Designing a minibinder against an Actinobacillus arabinanase C-terminal domain-containing protein

The target, an extracellular endo-alpha-(1->5)-L-arabinanase C-terminal domain-containing protein, possibly shown only in part: MKKIILAATVSLLAACSYNNQTSTANEPMSAKSFVGNWECRMDGGNIATNNNVTLSKDGKATYLGKVMLPNDKPLFQYDVKRTGSWSYDHKQLTYKFIDGTIARAHSAEIQQALKTDKKLNTTEQKYYEAINNQLAKAEQKPLNIEVSNFAPNAFSIKQNIGGTARTGLCVRPNK

The 63-residue starting binder: MITDEEIKNLNFSELEEKFEEYFKEFIRLHKEGKTEEELKILDKIDEIGKKLFKFEFEFEINA

Structure prediction before any mutation:
Amino acid sequence: MKKIILAATVSLLAACSYNNQTSTANEPMSAKSFVGNWECRMDGGNIATNNNVTLSKDGKATYLGKVMLPNDKPLFQYDVKRTGSWSYDHKQLTYKFIDGTIARAHSAEIQQALKTDKKLNTTEQKYYEAINNQLAKAEQKPLNIEVSNFAPNAFSIKQNIGGTARTGLCVRPNK
Amino acid sequence: MITDEEIKNLNFSELEEKFEEYFKEFIRLHKEGKTEEELKILDKIDEIGKKLFKFEFEFEINA
Repeated sequence: MKKIILAATVSLLAACSYNNQTSTANEPMSAKSFVGNWECRMDGGNIATNNNVTLSKDGKATYLGKVMLPNDKPLFQYDVKRTGSWSYDHKQLTYKFIDGTIARAHSAEIQQALKTDKKLNTTEQKYYEAINNQLAKAEQKPLNIEVSNFAPNAFSIKQNIGGTARTGLCVRPNK
Repeated sequence: MITDEEIKNLNFSELEEKFEEYFKEFIRLHKEGKTEEELKILDKIDEIGKKLFKFEFEFEINA
């Protein structure tokens, strides 16, 4: 009787425990799991671009992104660099950027057009200034990113922007 | 063409869609030399962009 009761409960609990333990492999062990370099993209964004983020062990974040207007066959392109801090707690990756710069990265065709097309130039200047002003703000809003499907070289991201859920993927670059 | 009042009521995703649409239309009009039409579309792009960039730096790693 003792052997039958023990075998039945142990077998069921052990199977569930093993499955539960292995099923949690999609969560990072700790914040250290995010240290390093990541290439990220958001799915379905019309302005969102690929970016590169470096998350340092000391909590520093360096962010290199590109703003493309529009995303497909862009008229205007800008290189954006941001620096600040990062943290991870319970499926949430948080960036707090405190510094940023912008550089124009337009195609040669558009650079040439900007010399002679006054309305295009005025419009471009407005977007450049709008982006630069956001980067120069000392009190940038923290970016809160939900992490899922974590693996050593990839994880999924989710962010709610303007009431819309936006998803994406981060991968470690080849190397 | 969307009105300024309609732009006020668009959510983020709708603003992105309209912005993309109008930028593509601007590029087409510019290549075709339709100067007056391209100026009108640029004014709408400017209004949509003002709203859209207010959100861009609240989200994801790209901004």

The site combines a hydrophobic surface (target Ile47, Leu69, Pro70, Leu75, Phe76, Tyr127 and Ile131) with the positive charges of target Lys119, Lys126, Lys141 and Arg166. Structures and binding outcomes alike are computed, not measured. Each candidate is built on the best design so far and compared with it. Below, mutated residues are always the binder's, and the residues they touch are the target's.

The first candidate carries Glu20→Arg and Glu60→Asn. Glu20 lies against Asn46 and Pro70, and Glu60 forms a salt bridge with Arg166. The pair is predicted to be harmless, and the starting design stays. Arg20 keeps Pro70, while Asn60 meets Ile47 and hydrogen-bonds through its backbone to Tyr63, perhaps offsetting the lost bridge.

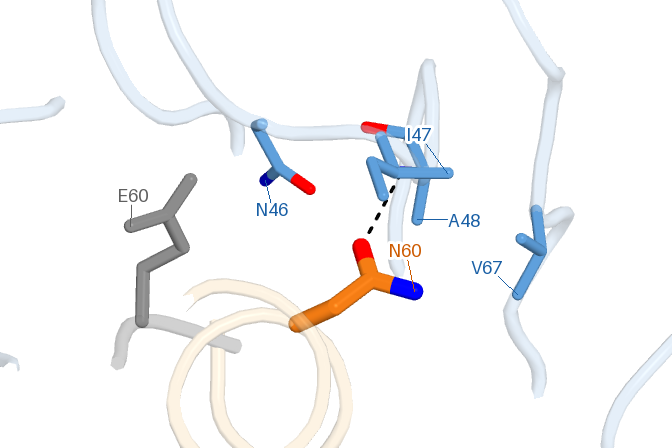
Glu60→Asn overlaid near target Asn46, Ile47 and Val67, with the old side chain gray, the new one orange and target residues blue. These views use one predicted model apiece and draw its polar contacts as dashes; some don't hold up in repeat predictions, and the text doesn't count them.

Next come Glu17→Asp, at a residue that grazes Asn46, and Glu38→Ile, at one near the like-charged Asp117. This candidate underperforms in silico. It cannot be placed reliably on the target, and the old contacts do not explain why.

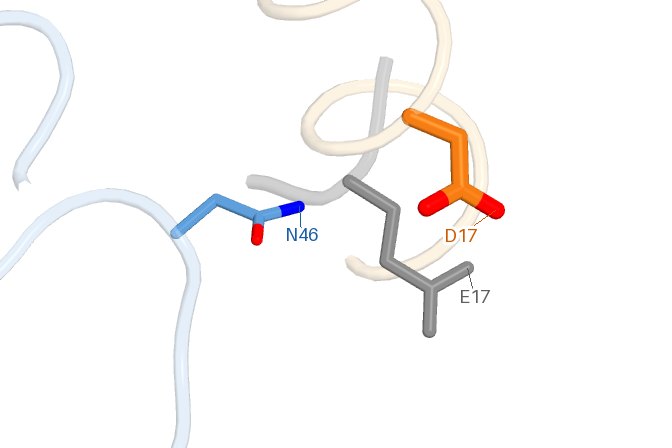
Glu17→Asp beside target Asn46.

Phe23→Tyr alters a ring nestled among Leu69, Pro70, Leu75 and Phe76, while Asp43→Gln removes a charge paired with Lys119. Together they are predicted to impair binding. No dependable pose emerges; burying a hydroxyl or losing the salt bridge could be responsible.

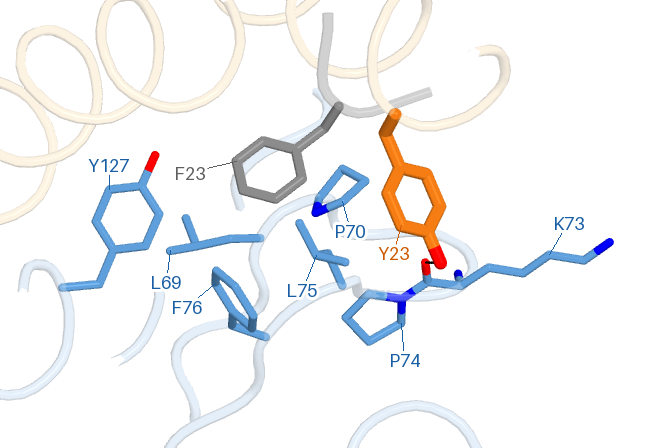
Phe23→Tyr among target Leu69, Pro70, Leu75 and Phe76.

Phe26→Met is paired with Asn62→Val. Phe26 rests on Leu75 and Leu120, whereas Asn62 only brushes Tyr63 and Val67. The candidate comes out behind in the prediction, with its placement uncertain. Flexible methionine may cover the leucines less well than a ring.

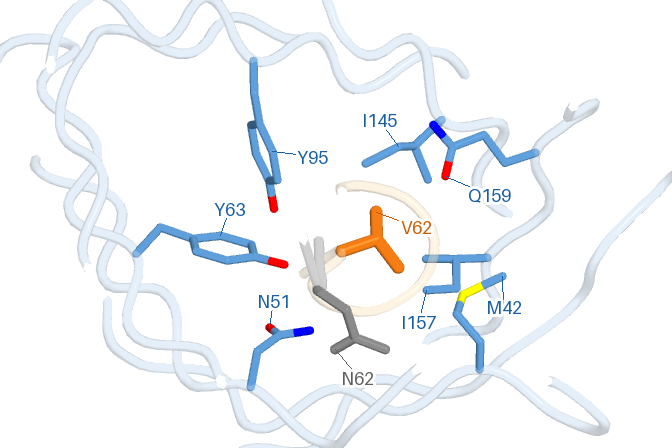
Asn62→Val on the earlier pose, near target Met42, Asn51 and Tyr63.

Asp43→Trp and Phe59→Leu replace the partners of Lys119 and Ile161, respectively. They are expected to reduce affinity. The model finds no convincing arrangement, possibly because tryptophan cannot pair with a charge as aspartate does, or because leucine offers less surface.

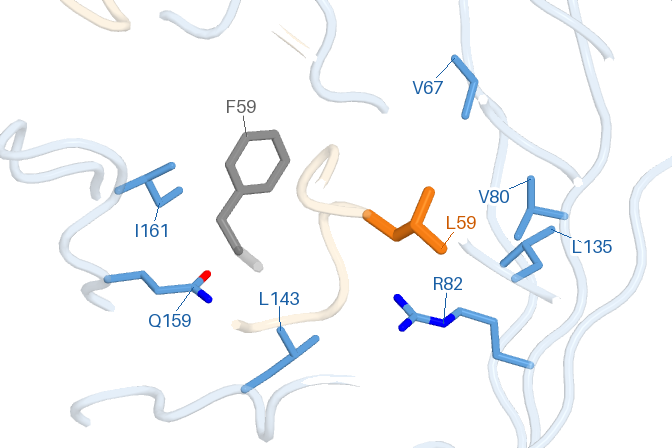
Phe59→Leu on the earlier pose, near target Val67, Leu143 and Ile161.

Phe23→Tyr returns to the Leu69 and Phe76 patch, now with Lys54→Tyr, at a position without a lasting contact. The combination is predicted to be harmful, and the pose is unresolved. Both Tyr23 candidates fall behind, suggesting that this greasy patch disfavors a hydroxyl.

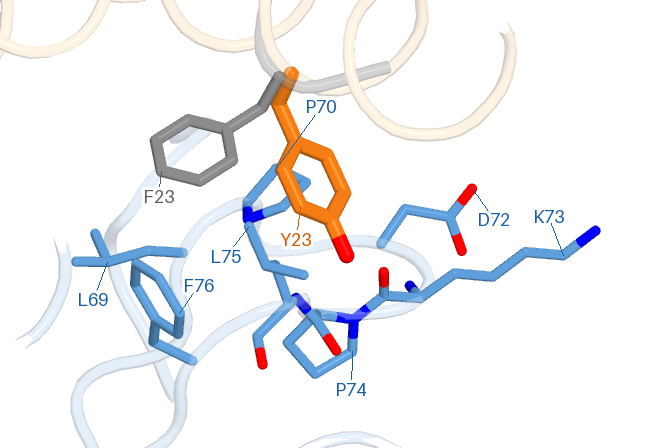
Phe23→Tyr on the earlier pose, among target Leu69, Pro70, Leu75 and Phe76.

Phe26→Tyr changes the ring on Leu75 and Leu120, and Asn62→Trp enlarges the residue skimming Tyr63 and Val67. This pair underperforms in silico, without a trustworthy pose. Both positions have now changed together twice, so their effects cannot be separated.

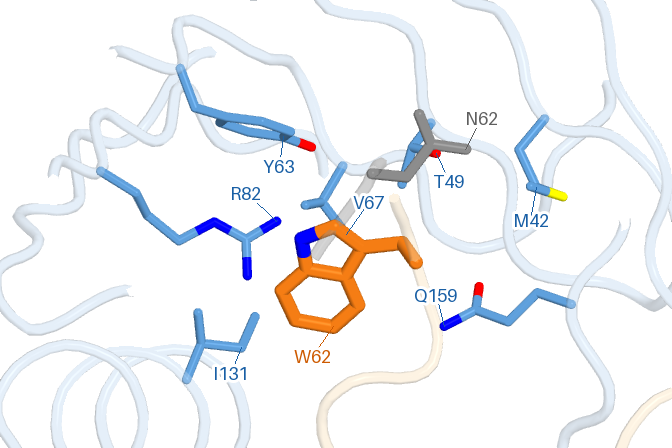
Asn62→Trp near target Tyr63, Val67 and Arg82.

Glu58→Gln and Ile61→Lys follow. Glu58 packs and forms a salt bridge with Lys141, and Ile61's backbone hydrogen-bonds to Tyr63. The pair is predicted to improve binding greatly, and becomes the best design so far. The binder shifts: Gln58 bonds to Lys141 backbone to backbone, and Lys61 has no consistent partner. Binder Phe12 gains a backbone bond with Gly162 and binder Glu20 reaches Asn71 and Asp72, though binder Glu16 loses its bridge to Arg166. The benefit may come from this reseating as a whole.

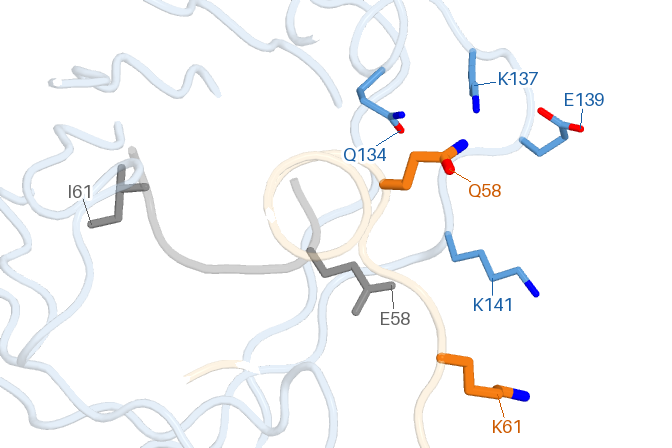
Ile61→Lys and Glu58→Gln, with the old binder overlaid on the new pose, near target Gln134, Lys137 and Lys141.

On this new background come Glu16→Leu and Phe23→Trp. Glu16 lightly touches Gly45, Asn46 and Ile47; Phe23 fills its hydrophobic patch, which now includes Tyr127. Predicted binding is about unchanged, and neither mutation is kept. Leu16 packs more closely and Trp23 retains the same partners, but binder Phe12 loses Ile161 and Gly162. Position 23 apparently has room for a larger ring.

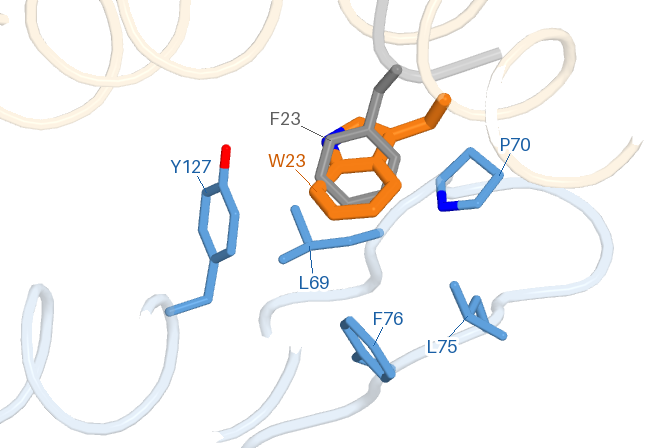
Phe23→Trp among target Leu69, Pro70, Leu75, Phe76 and Tyr127.

Phe12→Tyr and Phe53→Thr alter two rings, the first against Ile161, Gly162 and Arg166, the second against Ile47, Leu69, Tyr127, Ala130 and Ile131. The candidate comes out far behind in the prediction. The pose moves, Tyr12 keeps only Ile161, and Thr53 just grazes Gln134. Small, polar threonine probably cannot fill the hydrophobic space.

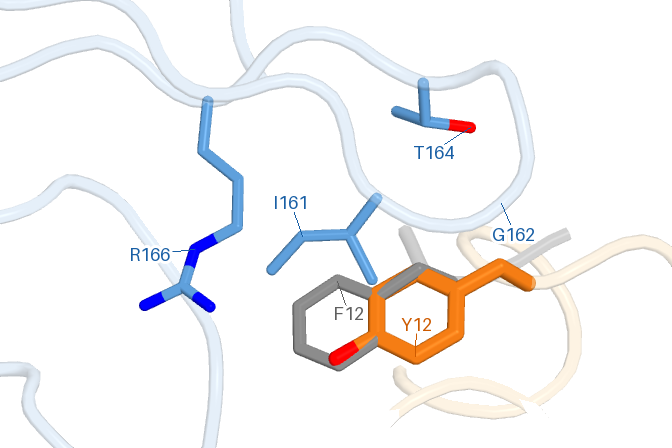
Phe12→Tyr beside target Ile161, Gly162 and Arg166.

Lys24→Ile changes a residue on Pro70, and Gln58→Leu changes the one bonded to Lys141's backbone. Affinity is expected to drop sharply. Ile24 keeps Pro70, but Leu58's backbone bonds to Gln134 instead, and in the shifted pose binder Phe12 loses Gly162. Leucine may suit these polar surroundings poorly.

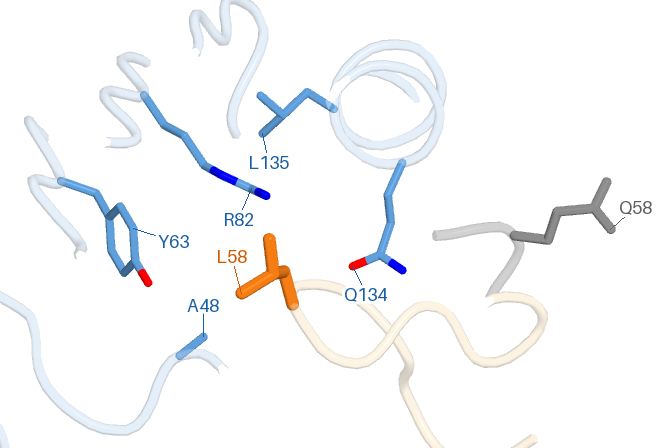
Gln58→Leu, with the old binder overlaid on the new pose, near target Arg82, Gln134 and Leu135.

Lys54→Pro is combined with Phe59→Ser. Lys54 scarcely reaches Gln134, while Phe59 now sits against Arg82, Phe97 and Leu143. These mutations are predicted to impair binding severely. The binder moves, Pro54 has no stable contact, and Ser59 merely brushes Ala130 and Asn133. Proline may disrupt the binder's helix, and serine cannot match a ring's packing.

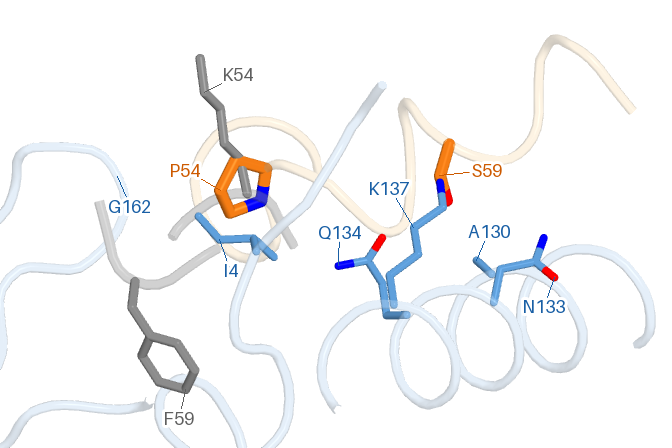
Phe59→Ser and Lys54→Pro, with the old binder overlaid on the new pose, near target Ala130, Asn133 and Gln134.

Phe53→Ile and Lys54→Val alter the ring spanning Ile47 to Ile131 and its neighbor by Gln134. The candidate underperforms markedly in silico. Val54 still only grazes Gln134; Ile53 touches Tyr127, Ile131 and Gln134 but loses Ile47, Leu69 and Ala130. Hydrophobicity without the ring's reach seems insufficient, and both β-branched residues may also weaken the helix.

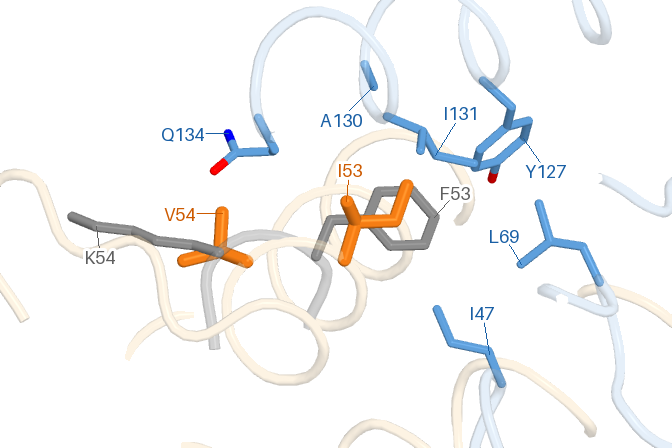
Phe53→Ile and Lys54→Val near target Ile47, Tyr127, Ile131 and Gln134.

Asp46→Phe replaces a residue that bridges to Lys126 and hydrogen-bonds to Tyr127, while Asn62→Val replaces one loosely touching Asn160 through Gly163. The pair is predicted to be very harmful. Phe46 lies on Lys126 and Ala130, and Val62 on Ala138. This packing probably cannot make up for the aspartate's polar bonds.

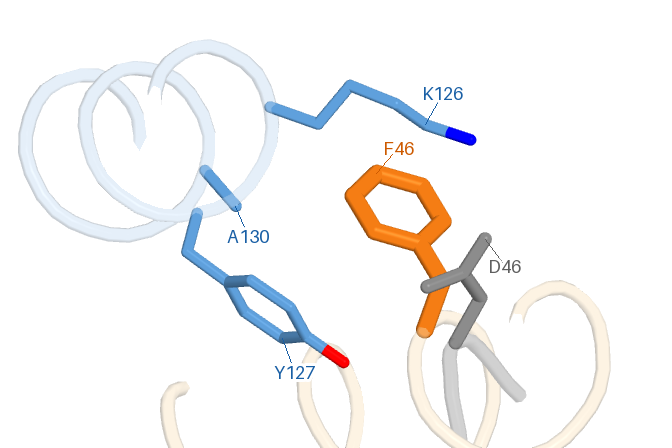
Asp46→Phe beside target Lys126, Tyr127 and Ala130.

His30→Leu and Phe57→Tyr come next. His30 hydrogen-bonds to Asp117 and rests on Leu120; Phe57 contacts Val80, Ile131 and Leu135, with a backbone bond to Arg82. Affinity is expected to fall steeply, and no reliable pose is found. Leucine cannot supply histidine's hydrogen bond, and tyrosine may bury a hydroxyl among nonpolar groups.

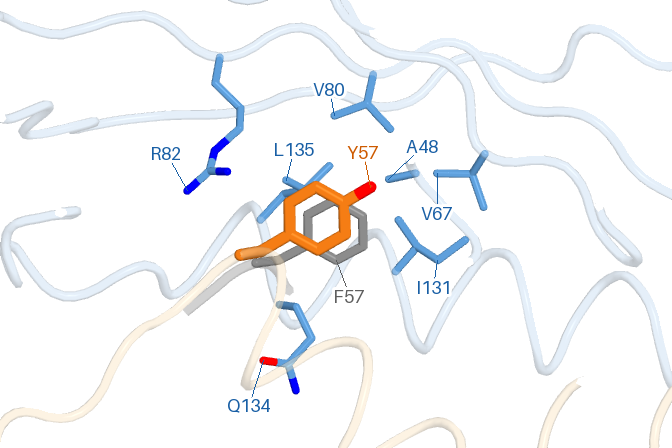
Phe57→Tyr near target Val80, Arg82, Ile131 and Leu135.

Thr35→Asp and Asn62→Glu each add negative charge. Thr35 hydrogen-bonds to Lys119, and Asn62 skims the Gly162 loop. This candidate outperforms in silico and becomes the best design so far. Asp35 forms a salt bridge with Lys119, while Glu62 remains peripheral. Binder Phe12 also gains Thr164, binder Gln58 bonds to Gln134, and binder Glu60 makes a backbone bond with Gly162. The new charge pair plausibly helps, though neither mutation is tested alone.

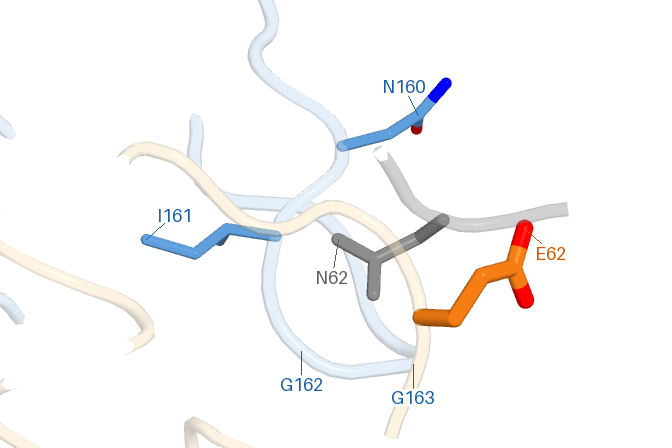
Asn62→Glu beside target Asn160, Ile161, Gly162 and Gly163.

Phe12→Tyr is then paired with Lys54→Tyr. Phe12 lies against Ile161, Gly162, Thr164 and Arg166, and Lys54 hardly touches Gln134. The mutations are predicted to impair binding. Tyr12 hydrogen-bonds to Arg166 but loses Thr164, and Tyr54 packs on Gln134. Binder Glu60 loses its Gly162 bond and binder Lys61 its contact with Asn144, losses that may outweigh the gains.

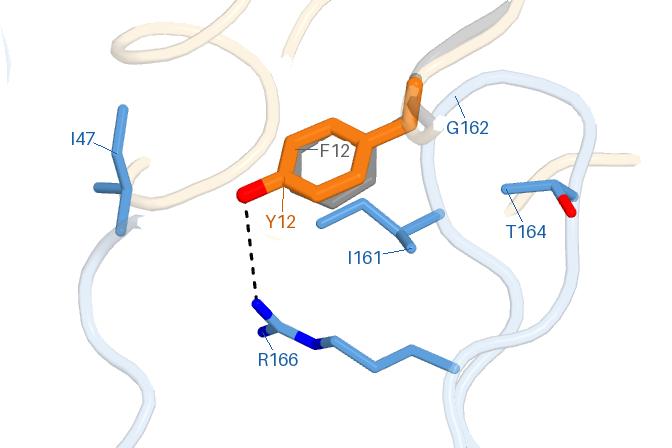
Phe12→Tyr beside target Ile161, Gly162, Thr164 and Arg166.

Phe53→Val and Phe59→Ala shrink the ring on Ile47, Tyr127, Ala130 and Ile131 and the ring on Arg82, Phe97 and Leu143. The candidate falls far behind in the prediction. Val53 reaches only Ile131 and Gln134, Ala59 only Leu143, and binder Glu60 loses its bonds to Lys141 and Gly162. Both hydrophobic spaces are probably left underfilled.

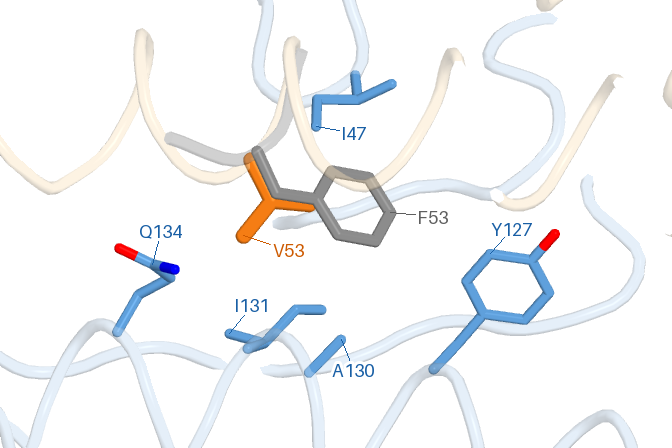
Phe53→Val near target Ile47, Tyr127, Ile131 and Gln134.

The best design overall carries Thr35→Asp, Glu58→Gln, Ile61→Lys and Asn62→Glu. It has a confidently modelled interface and is predicted to bind far better than the start.

Its sequence: MITDEEIKNLNFSELEEKFEEYFKEFIRLHKEGKDEEELKILDKIDEIGKKLFKFEFQFEKEA

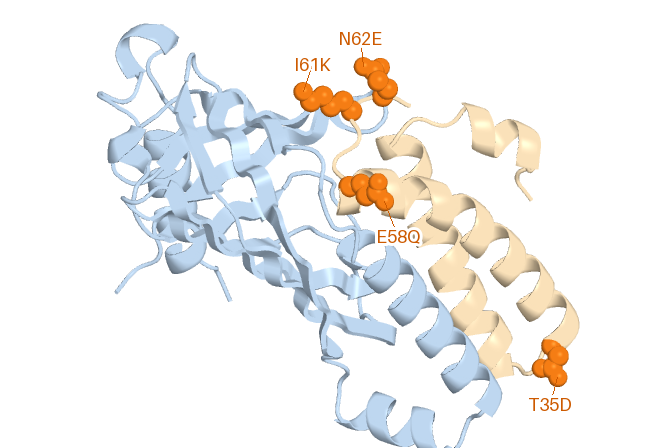
The final complex, with the target pale blue, the binder pale orange and side chains that differ from the start as orange spheres.

The predictions favor a binder that covers this target's hydrophobic surfaces with aromatic rings. Binder Phe23 serves the Leu69, Pro70 and Phe76 patch, where tryptophan also seems tolerated. Binder Phe53 spans Ile47, Tyr127 and Ile131, binder Phe59 meets Phe97 and Leu143, and binder Phe12, Phe19, Phe26 and Phe57 extend the packing. Around them, the predictions favor polar partners: binder Asp35 and Glu38 for Lys119, binder Asp46 for Lys126, binder His30 for Asp117 and binder Gln58 for Gln134, with the binder's tail bonding to the backbone of Gly162 and Gly163.

They disfavor smaller side chains at binder positions 53 and 59, tyrosine at 12, 23, 26 or 57, and hydrophobic replacements at 30, 46 or 58. Because every candidate changes two residues, each preference is an inference, best supported where it recurs, as with the need for a large ring at positions 53 and 59.